# Mutating a minibinder against a ferredoxin family protein

The target is a ferredoxin family protein from the TACK group.

Target sequence: MSEKEYDGIPRSKIPWDPIIDYERCTTCNKCVEFCHVGAFASKKEEGSRKTVVKPNKCIVFCRGCEDICPTGAITHPSEKQTQKIIDKLKTKKEV

Starting binder sequence: MSESAWYHFAGLYGGVMPKSDRKELIRLAKRYGENKDKIVRLAAKYASQIHAPMLRNFLDMIKDNYSPEDVRMLSEVIDAVLAAAEALNQ

Computed backbone of the complex, before any changes:
Amino acid sequence: MSEKEYDGIPRSKIPWDPIIDYERCTTCNKCVEFCHVGAFASKKEEGSRKTVVKPNKCIVFCRGCEDICPTGAITHPSEKQTQKIIDKLKTKKEV
Amino acid sequence: MSESAWYHFAGLYGGVMPKSDRKELIRLAKRYGENKDKIVRLAAKYASQIHAPMLRNFLDMIKDNYSPEDVRMLSEVIDAVLAAAEALNQ
């Protein structure tokens, strides 16, 4: 039951998940097919499908799905802000 | 060879490497044995914009989702890129 880590920090403490713009998303699920770490899933809701993000699965600082999405619907948080959070957590953990 | 492993690797460079070079990485990886040195040189070209934890933790995060061969190939490239990045920081 071990959690993956980035630079000694538990993955769940690092805010790096894809962000889907549902106005652009066509529910083509190319991101689901290509992201083998499971950051995306297809969810059925009353006769329709929706692509959803699975939290804490994306590889930290990976933007590969942005290149995969044909409509440009996927972005990620600020790398600079995410690194600041990682740095703060590393200082705390070394105690 | 899994193309998605190489899409993820190229994706680590998404903030710094031009899209044309990211696509070239994927193309070269299809014939890894022939192109390893070209892959390393292309990835190392952006060495000043990478951090060692980023590349090392990439391998740890994918190892359960990809074959040992894919992990081995990416490990070889990452080791070479980090060595090249260290040389540039001297």

Every structure and binding outcome here comes from computation, with no experimental measurement behind it.

## Trial 1: P53A+K63E

Here's what P53A+K63E does to the starting binder: it leaves predicted affinity about unchanged. In binder helix 4, alanine rests against target Y6 and D7 as proline does. Position 63 has no steady hold on the target with either charge, which may explain why the reversal is tolerated. The starting design remains the baseline.

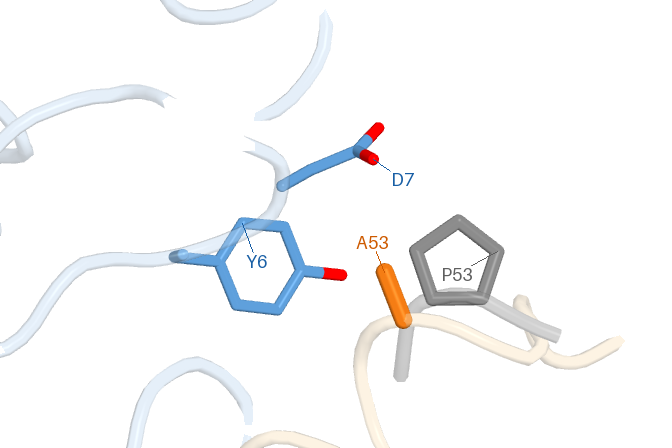
P53A beside target Y6 and D7, with the old side chain gray, the new one orange and target residues blue. The close-ups each come from a single predicted structure, whose polar contacts are dashed; the description keeps to bonds found in a majority of the models.

## Trial 2: M54R+N65H

The predicted affinity of M54R+N65H is higher than the baseline's. In helix 4, M54 touches only target F61. Arginine keeps that contact and adds packing and a backbone hydrogen bond with target Y6, plus a salt bridge to E79. Its long chain and charged tip seem suited to aromatic rings beside an acid.

Binder H65 repeats asparagine's contacts with target H36 and V37, so R54 is the likelier contributor, though neither is tested alone. Both mutations enter the baseline.

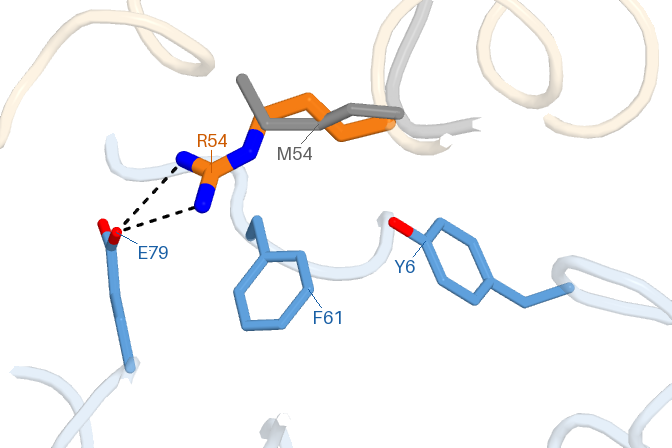
M54R with target Y6, F61 and E79.

## Trial 3: S2G+S4L+D64S

The prediction for S2G+S4L+D64S reads: probably a worse binder. Glycine gives up a faint touch on target H36, while leucine in helix 1 meets target F34 as serine does. D64S removes the salt bridge to target K4, and binder D60 loses its hydrogen bond to the same lysine. Releasing K4 plausibly contributes to the decline. The baseline stays.

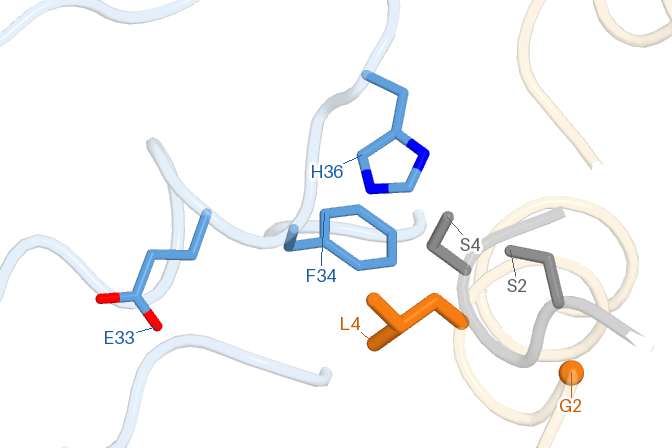
S4L and S2G near target E33, F34 and H36.

## Trial 4: G15D+D60E+Y66R

Here G15D+D60E+Y66R lowers predicted binding. Binder loop residue R66 keeps tyrosine's packing against target H36 and adds a hydrogen bond. However, E60 only grazes target K4, where D60 makes a backbone hydrogen bond, and D15 loses glycine's light contact with target R63 and E79. These losses may outweigh the gain, and none of the mutations is kept.

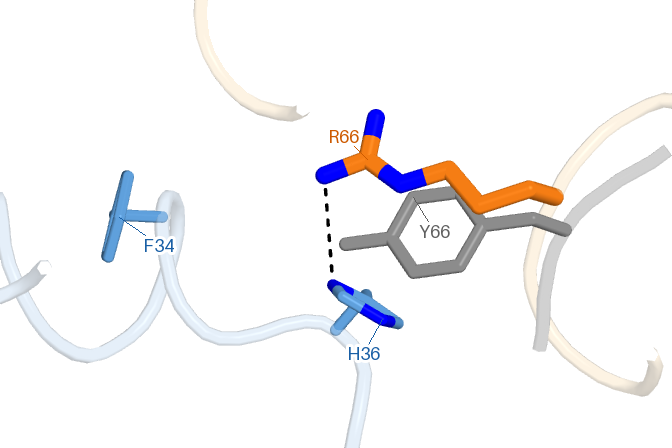
Y66R beside target F34 and H36.

## Trial 5: L12Y+F58L+H65M

In the modelled complex, L12Y+F58L+H65M binds far less favorably than the baseline. Beforehand, binder L12 lies against target C62, F58 against target I59, and H65 against target H36 and V37. Tyrosine might crowd its site, and methionine cannot reproduce histidine's side-chain hydrogen bonding. The variant cannot be placed reliably on the target, so these ideas remain conjecture. The baseline holds.

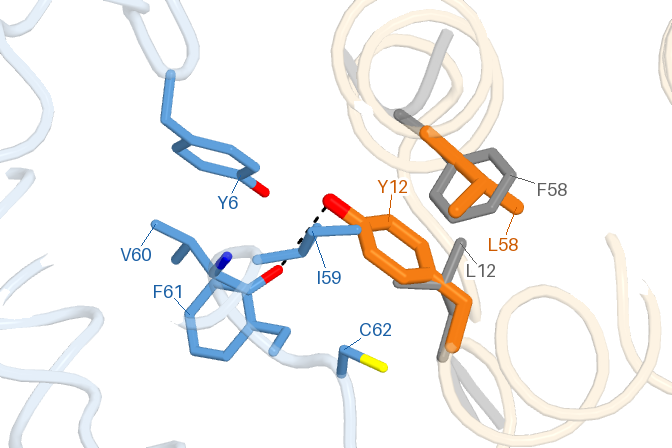
L12Y and F58L with target Y6, I59, V60, F61 and C62.

## Trial 6: P53A+R54L+F58L

The computed effect of P53A+R54L+F58L is to lower affinity. Along helix 4, L54 still meets target Y6 and F61 but loses the hydrogen bond to Y6 and the salt bridge to E79. Binder A53 only brushes target Y6 and D7, while L58 stays on target I59. Since P53A is tolerated in trial 1, the lost polar contacts are a reasonable suspect. The variant is dropped.

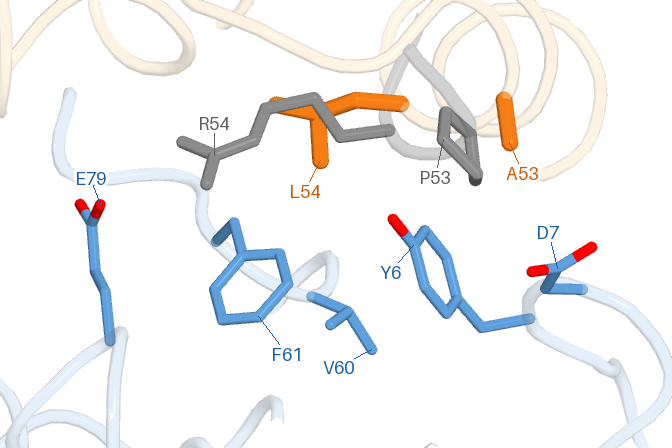
R54L and P53A among target Y6, D7, V60, F61 and E79.

## Trial 7: R54K+F58V

Compared with the baseline, R54K+F58V has lower predicted affinity. Lysine preserves the salt bridge to target E79 and the backbone hydrogen bond to Y6, but no longer packs against that tyrosine. Valine still reaches target I59, with a smaller, branched side chain that suits helices poorly. Either change could matter, so keeping the charge does not by itself protect this pair. Neither is kept.

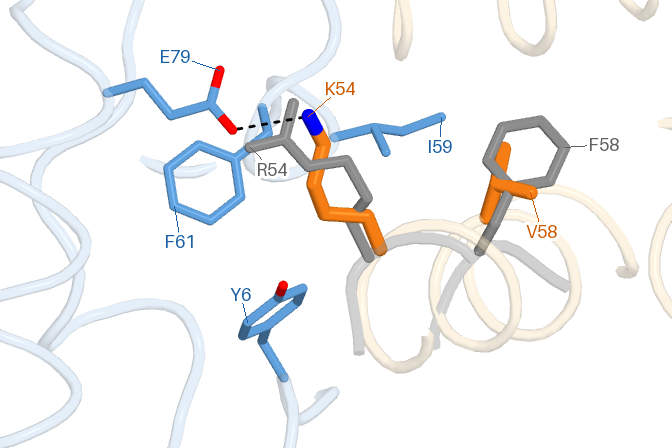
R54K and F58V with target Y6, I59, F61 and E79.

## Trial 8: G11S+N57Y+I62T

G11S+N57Y+I62T is predicted to be a worse binder. Y57 spreads across target E5, Y6, I59 and V60, but gives up asparagine's hydrogen bond to the target D7 backbone. In helix 1, S11 trades glycine's backbone bond with target R63 for a bond to G64. Binder T62 loses isoleucine's contact with target I59. The broader aromatic packing apparently fails to compensate, and the baseline stands.

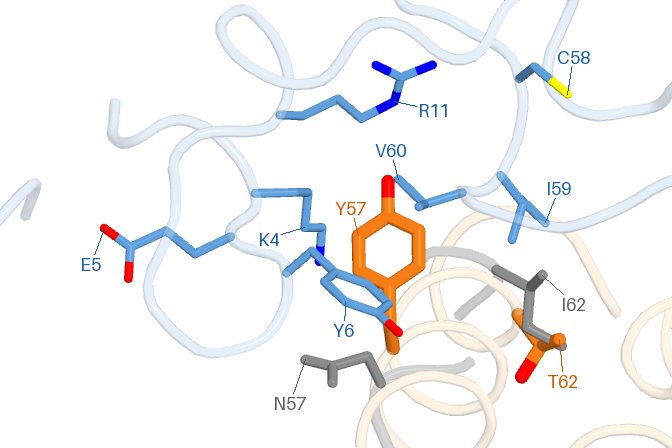
N57Y and I62T near target K4, E5, Y6, R11, C58, I59 and V60.

## Trial 9: S2N+K30R+F58M

Here S2N+K30R+F58M greatly raises predicted binding. Neither N2 nor R30 steadily contacts the target, and M58 sits on target I59 as phenylalanine does. Elsewhere, binder loop residue H51 gains a hydrogen bond to target Y6 and packing against Y6 and D7, while binder H8 leaves target C35, I59 and C62.

Flexible methionine may let the binder settle differently, but its own contacts do not explain the gain and its effect is not isolated. All three mutations join the baseline.

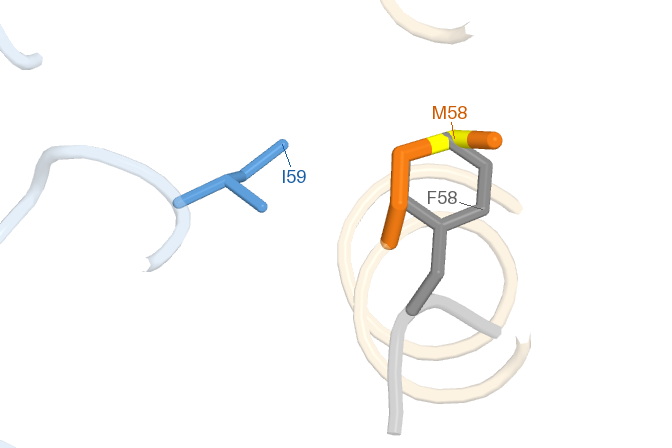
F58M beside target I59.

## Trial 10: L12F+G14A+R54Y

Modelled with the target, L12F+G14A+R54Y binds less favorably than the new baseline. In helix 1, F12 adds target F61 to its packing and A14 settles against target R63, but binder G11 loses its backbone bond to R63. Y54 covers target Y6, V60 and F61 without arginine's salt bridge. Extra packing seems a poor exchange for these polar links. The baseline is unchanged.

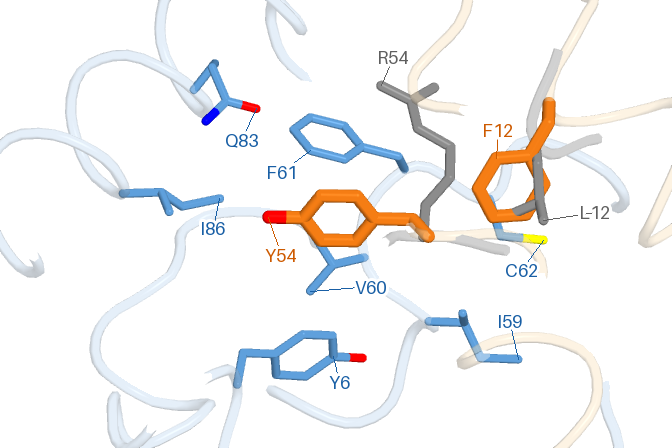
R54Y and L12F with target Y6, I59, V60, F61, C62, Q83 and I86.

## Trial 11: R22K+R54Y+H65F

Here's what R22K+R54Y+H65F does: it sharply lowers predicted affinity. K22 in helix 2 retains the salt bridge to target D67, and F65 remains against target H36. Y54 again forfeits the bridge to target E79, and binder P53 comes away from target Y6 and D7. The visible losses cluster around position 54, although the other mutations may contribute. None carries forward.

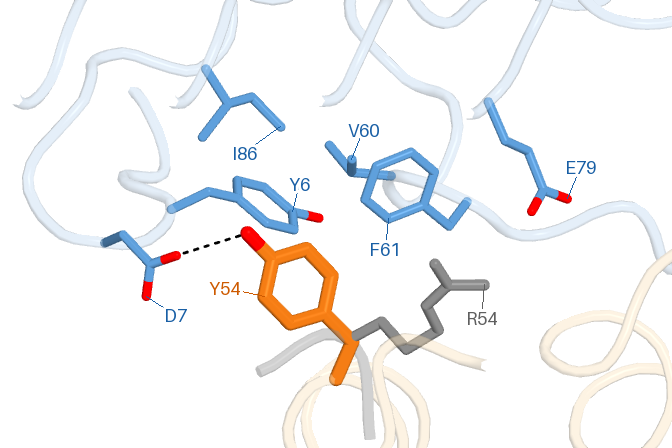
R54Y among target Y6, D7, V60, F61, E79 and I86.

## Trial 12: G11D+P53A+R54T

The expected affinity of G11D+P53A+R54T is far below the baseline's. Binder G11 normally bonds backbone to backbone with target R63, an approach that may leave little room for aspartate. Threonine is uncharged and probably too short to replace R54's reach to target E79. No dependable bound arrangement emerges to check either idea. The baseline stays.

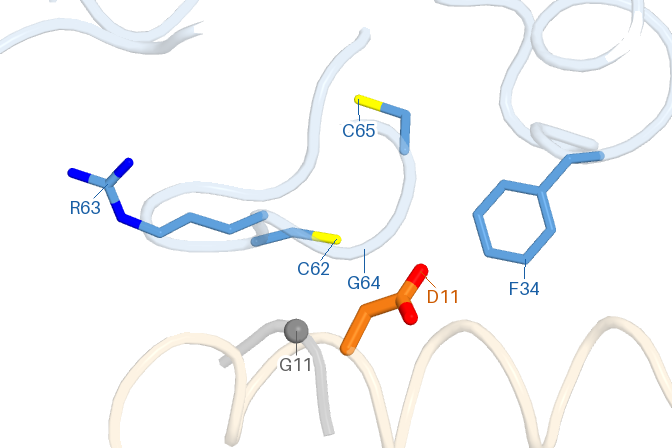
G11D near target F34, C62, R63, G64 and C65.

## Trial 13: S4V+Y7H+L12A

The prediction for S4V+Y7H+L12A reads: probably a much worse binder. All three mutations lie in helix 1. V4 keeps contact with target F34, but where Y7 spans target F34, D67 and I68, histidine reaches only I68. A12 merely skims target F61 and C62, losing leucine's packing on C62. The smaller side chains likely leave this surface poorly covered. The variant is set aside.

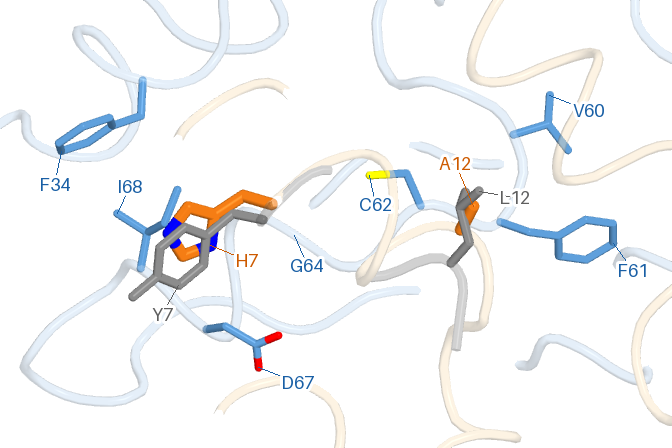
Y7H and L12A with target F34, V60, F61, C62, G64, D67 and I68.

## Trial 14: H51E+H65N

Here H51E+H65N greatly lowers predicted binding. In the baseline, binder H51 hydrogen-bonds to target Y6 and Q83 and packs against both, as well as D7. Glutamate keeps only glancing contact, perhaps because it lacks the ring and brings negative charge near target D7. Binder N65 stays on target H36 and adds a bond to its backbone, making position 51 the likelier cause. Neither mutation is kept.

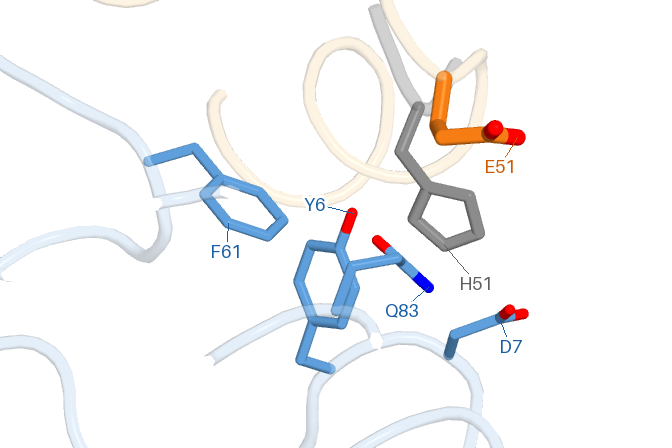
H51E beside target Y6, D7, F61 and Q83.

## Trial 15: Y7R+H51S

In the modelled complex, Y7R+H51S binds less favorably than the baseline. R7 retains target F34 and I68 but loses D67, forming no salt bridge despite the opposite charges. S51 only grazes target Y6 and appears too short to link it with Q83 as histidine does. Binder H8 regains target C35, I59 and C62 without rescuing the result. The baseline holds.

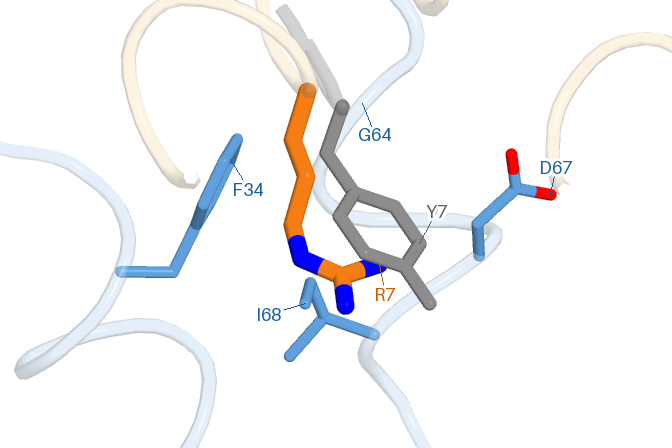
Y7R with target F34, G64, D67 and I68.

## Trial 16: R54Q+M61P

The computed effect of R54Q+M61P is a large drop in affinity. Glutamine keeps the backbone bond to target Y6 and contact with F61, but loses Y6 packing and the E79 salt bridge. Binder M61 spans target K4, V37 and I59, whereas proline touches only I59 and may distort helix 4. Binder H51 also leaves target Y6 and D7. Both mutations are dropped.

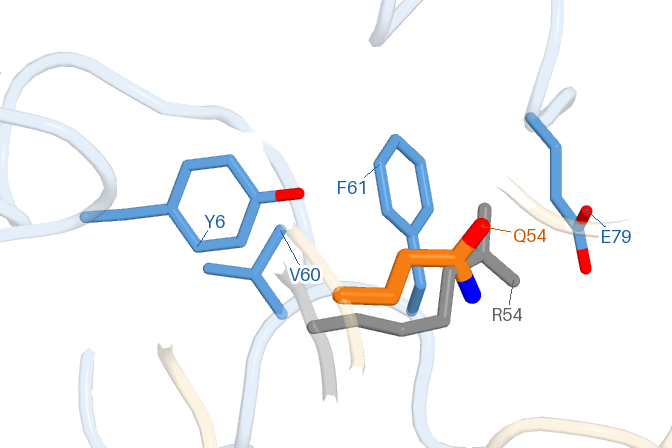
R54Q near target Y6, V60, F61 and E79.

## Trial 17: Y7H+H51L+R54K

Relative to the baseline, Y7H+H51L+R54K has much lower predicted affinity. Binder H7 loses target D67, and L51, whose side chain cannot hydrogen-bond, retains just a faint touch on target Q83. K54 again bridges to target E79 without packing against Y6. Losses at separate sites probably add up, and the baseline stands.

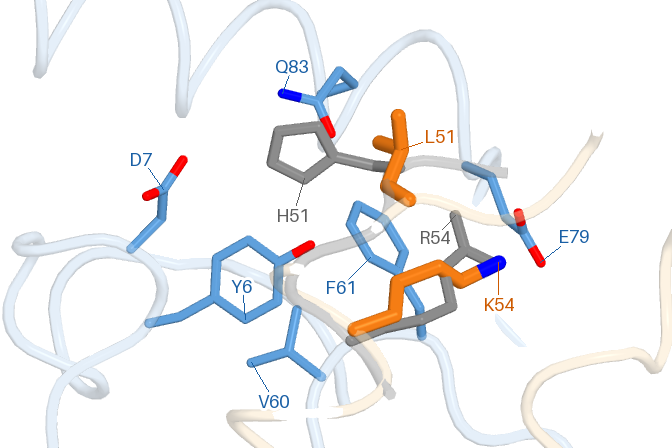
R54K and H51L among target Y6, D7, V60, F61, E79 and Q83.

## Trial 18: Y7F+R22N

Y7F+R22N is predicted to be a far worse binder. Without tyrosine's hydroxyl, F7 keeps target F34 and I68 but loses D67, and neutral N22 gives up the salt bridge to that same aspartate. Binder H51 also separates from target Y6 and D7. Releasing target D67 plausibly loosens the interface, though each mutation's share is unknown. Neither is kept.

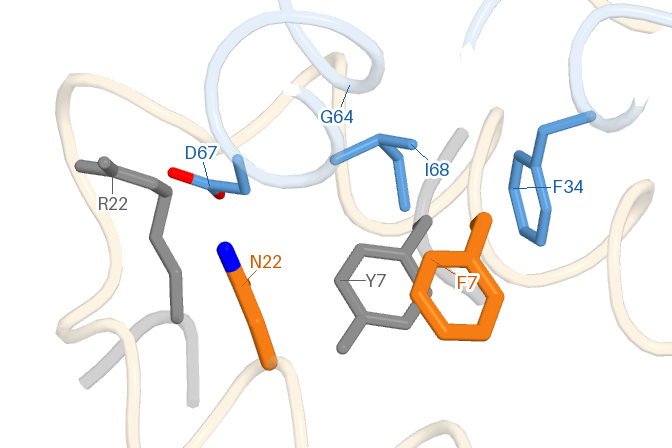
Y7F and R22N with target F34, G64, D67 and I68.

## Final design and what the predictions favor

The best design comes from trial 9 and carries S2N+K30R+M54R+F58M+N65H. Its predicted binding is far better than that of the start.

Final sequence: MNESAWYHFAGLYGGVMPKSDRKELIRLARRYGENKDKIVRLAAKYASQIHAPRLRNMLDMIKDHYSPEDVRMLSEVIDAVLAAAEALNQ

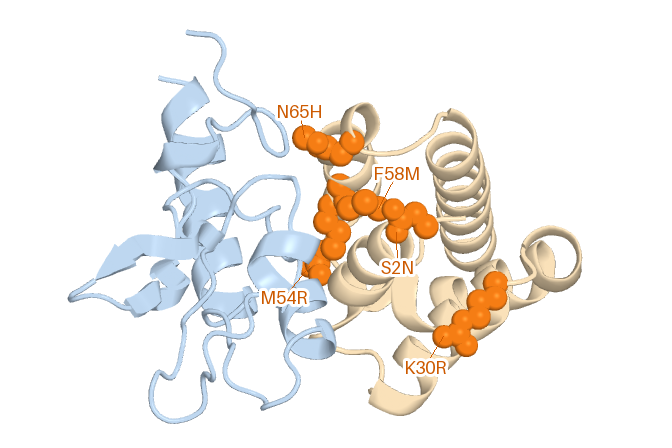
The final complex, with the target pale blue, the binder pale orange and side chains that differ from the start as orange spheres.

Because mutations arrive in groups, preferences at single positions are inferences. Around target Y6, D7, F61, E79 and Q83, the predictions favor side chains that combine packing with polar bonds: histidine at binder position 51 and arginine at 54. Against target I59, they favor flexible, hydrophobic methionines at binder positions 58 and 61. Binder H65 and Y66 cover target H36.

On the binder's first two helices, they favor tyrosine at 7 across target F34, D67 and I68, glycine at 11 against the target R63 backbone, leucine at 12 on target C62, and arginine at 22 paired with target D67.

The predictions argue against trading salt bridges for extra packing, replacing binder H51 or shrinking Y7 and L12, crowding G11, and placing proline in the middle of helix 4.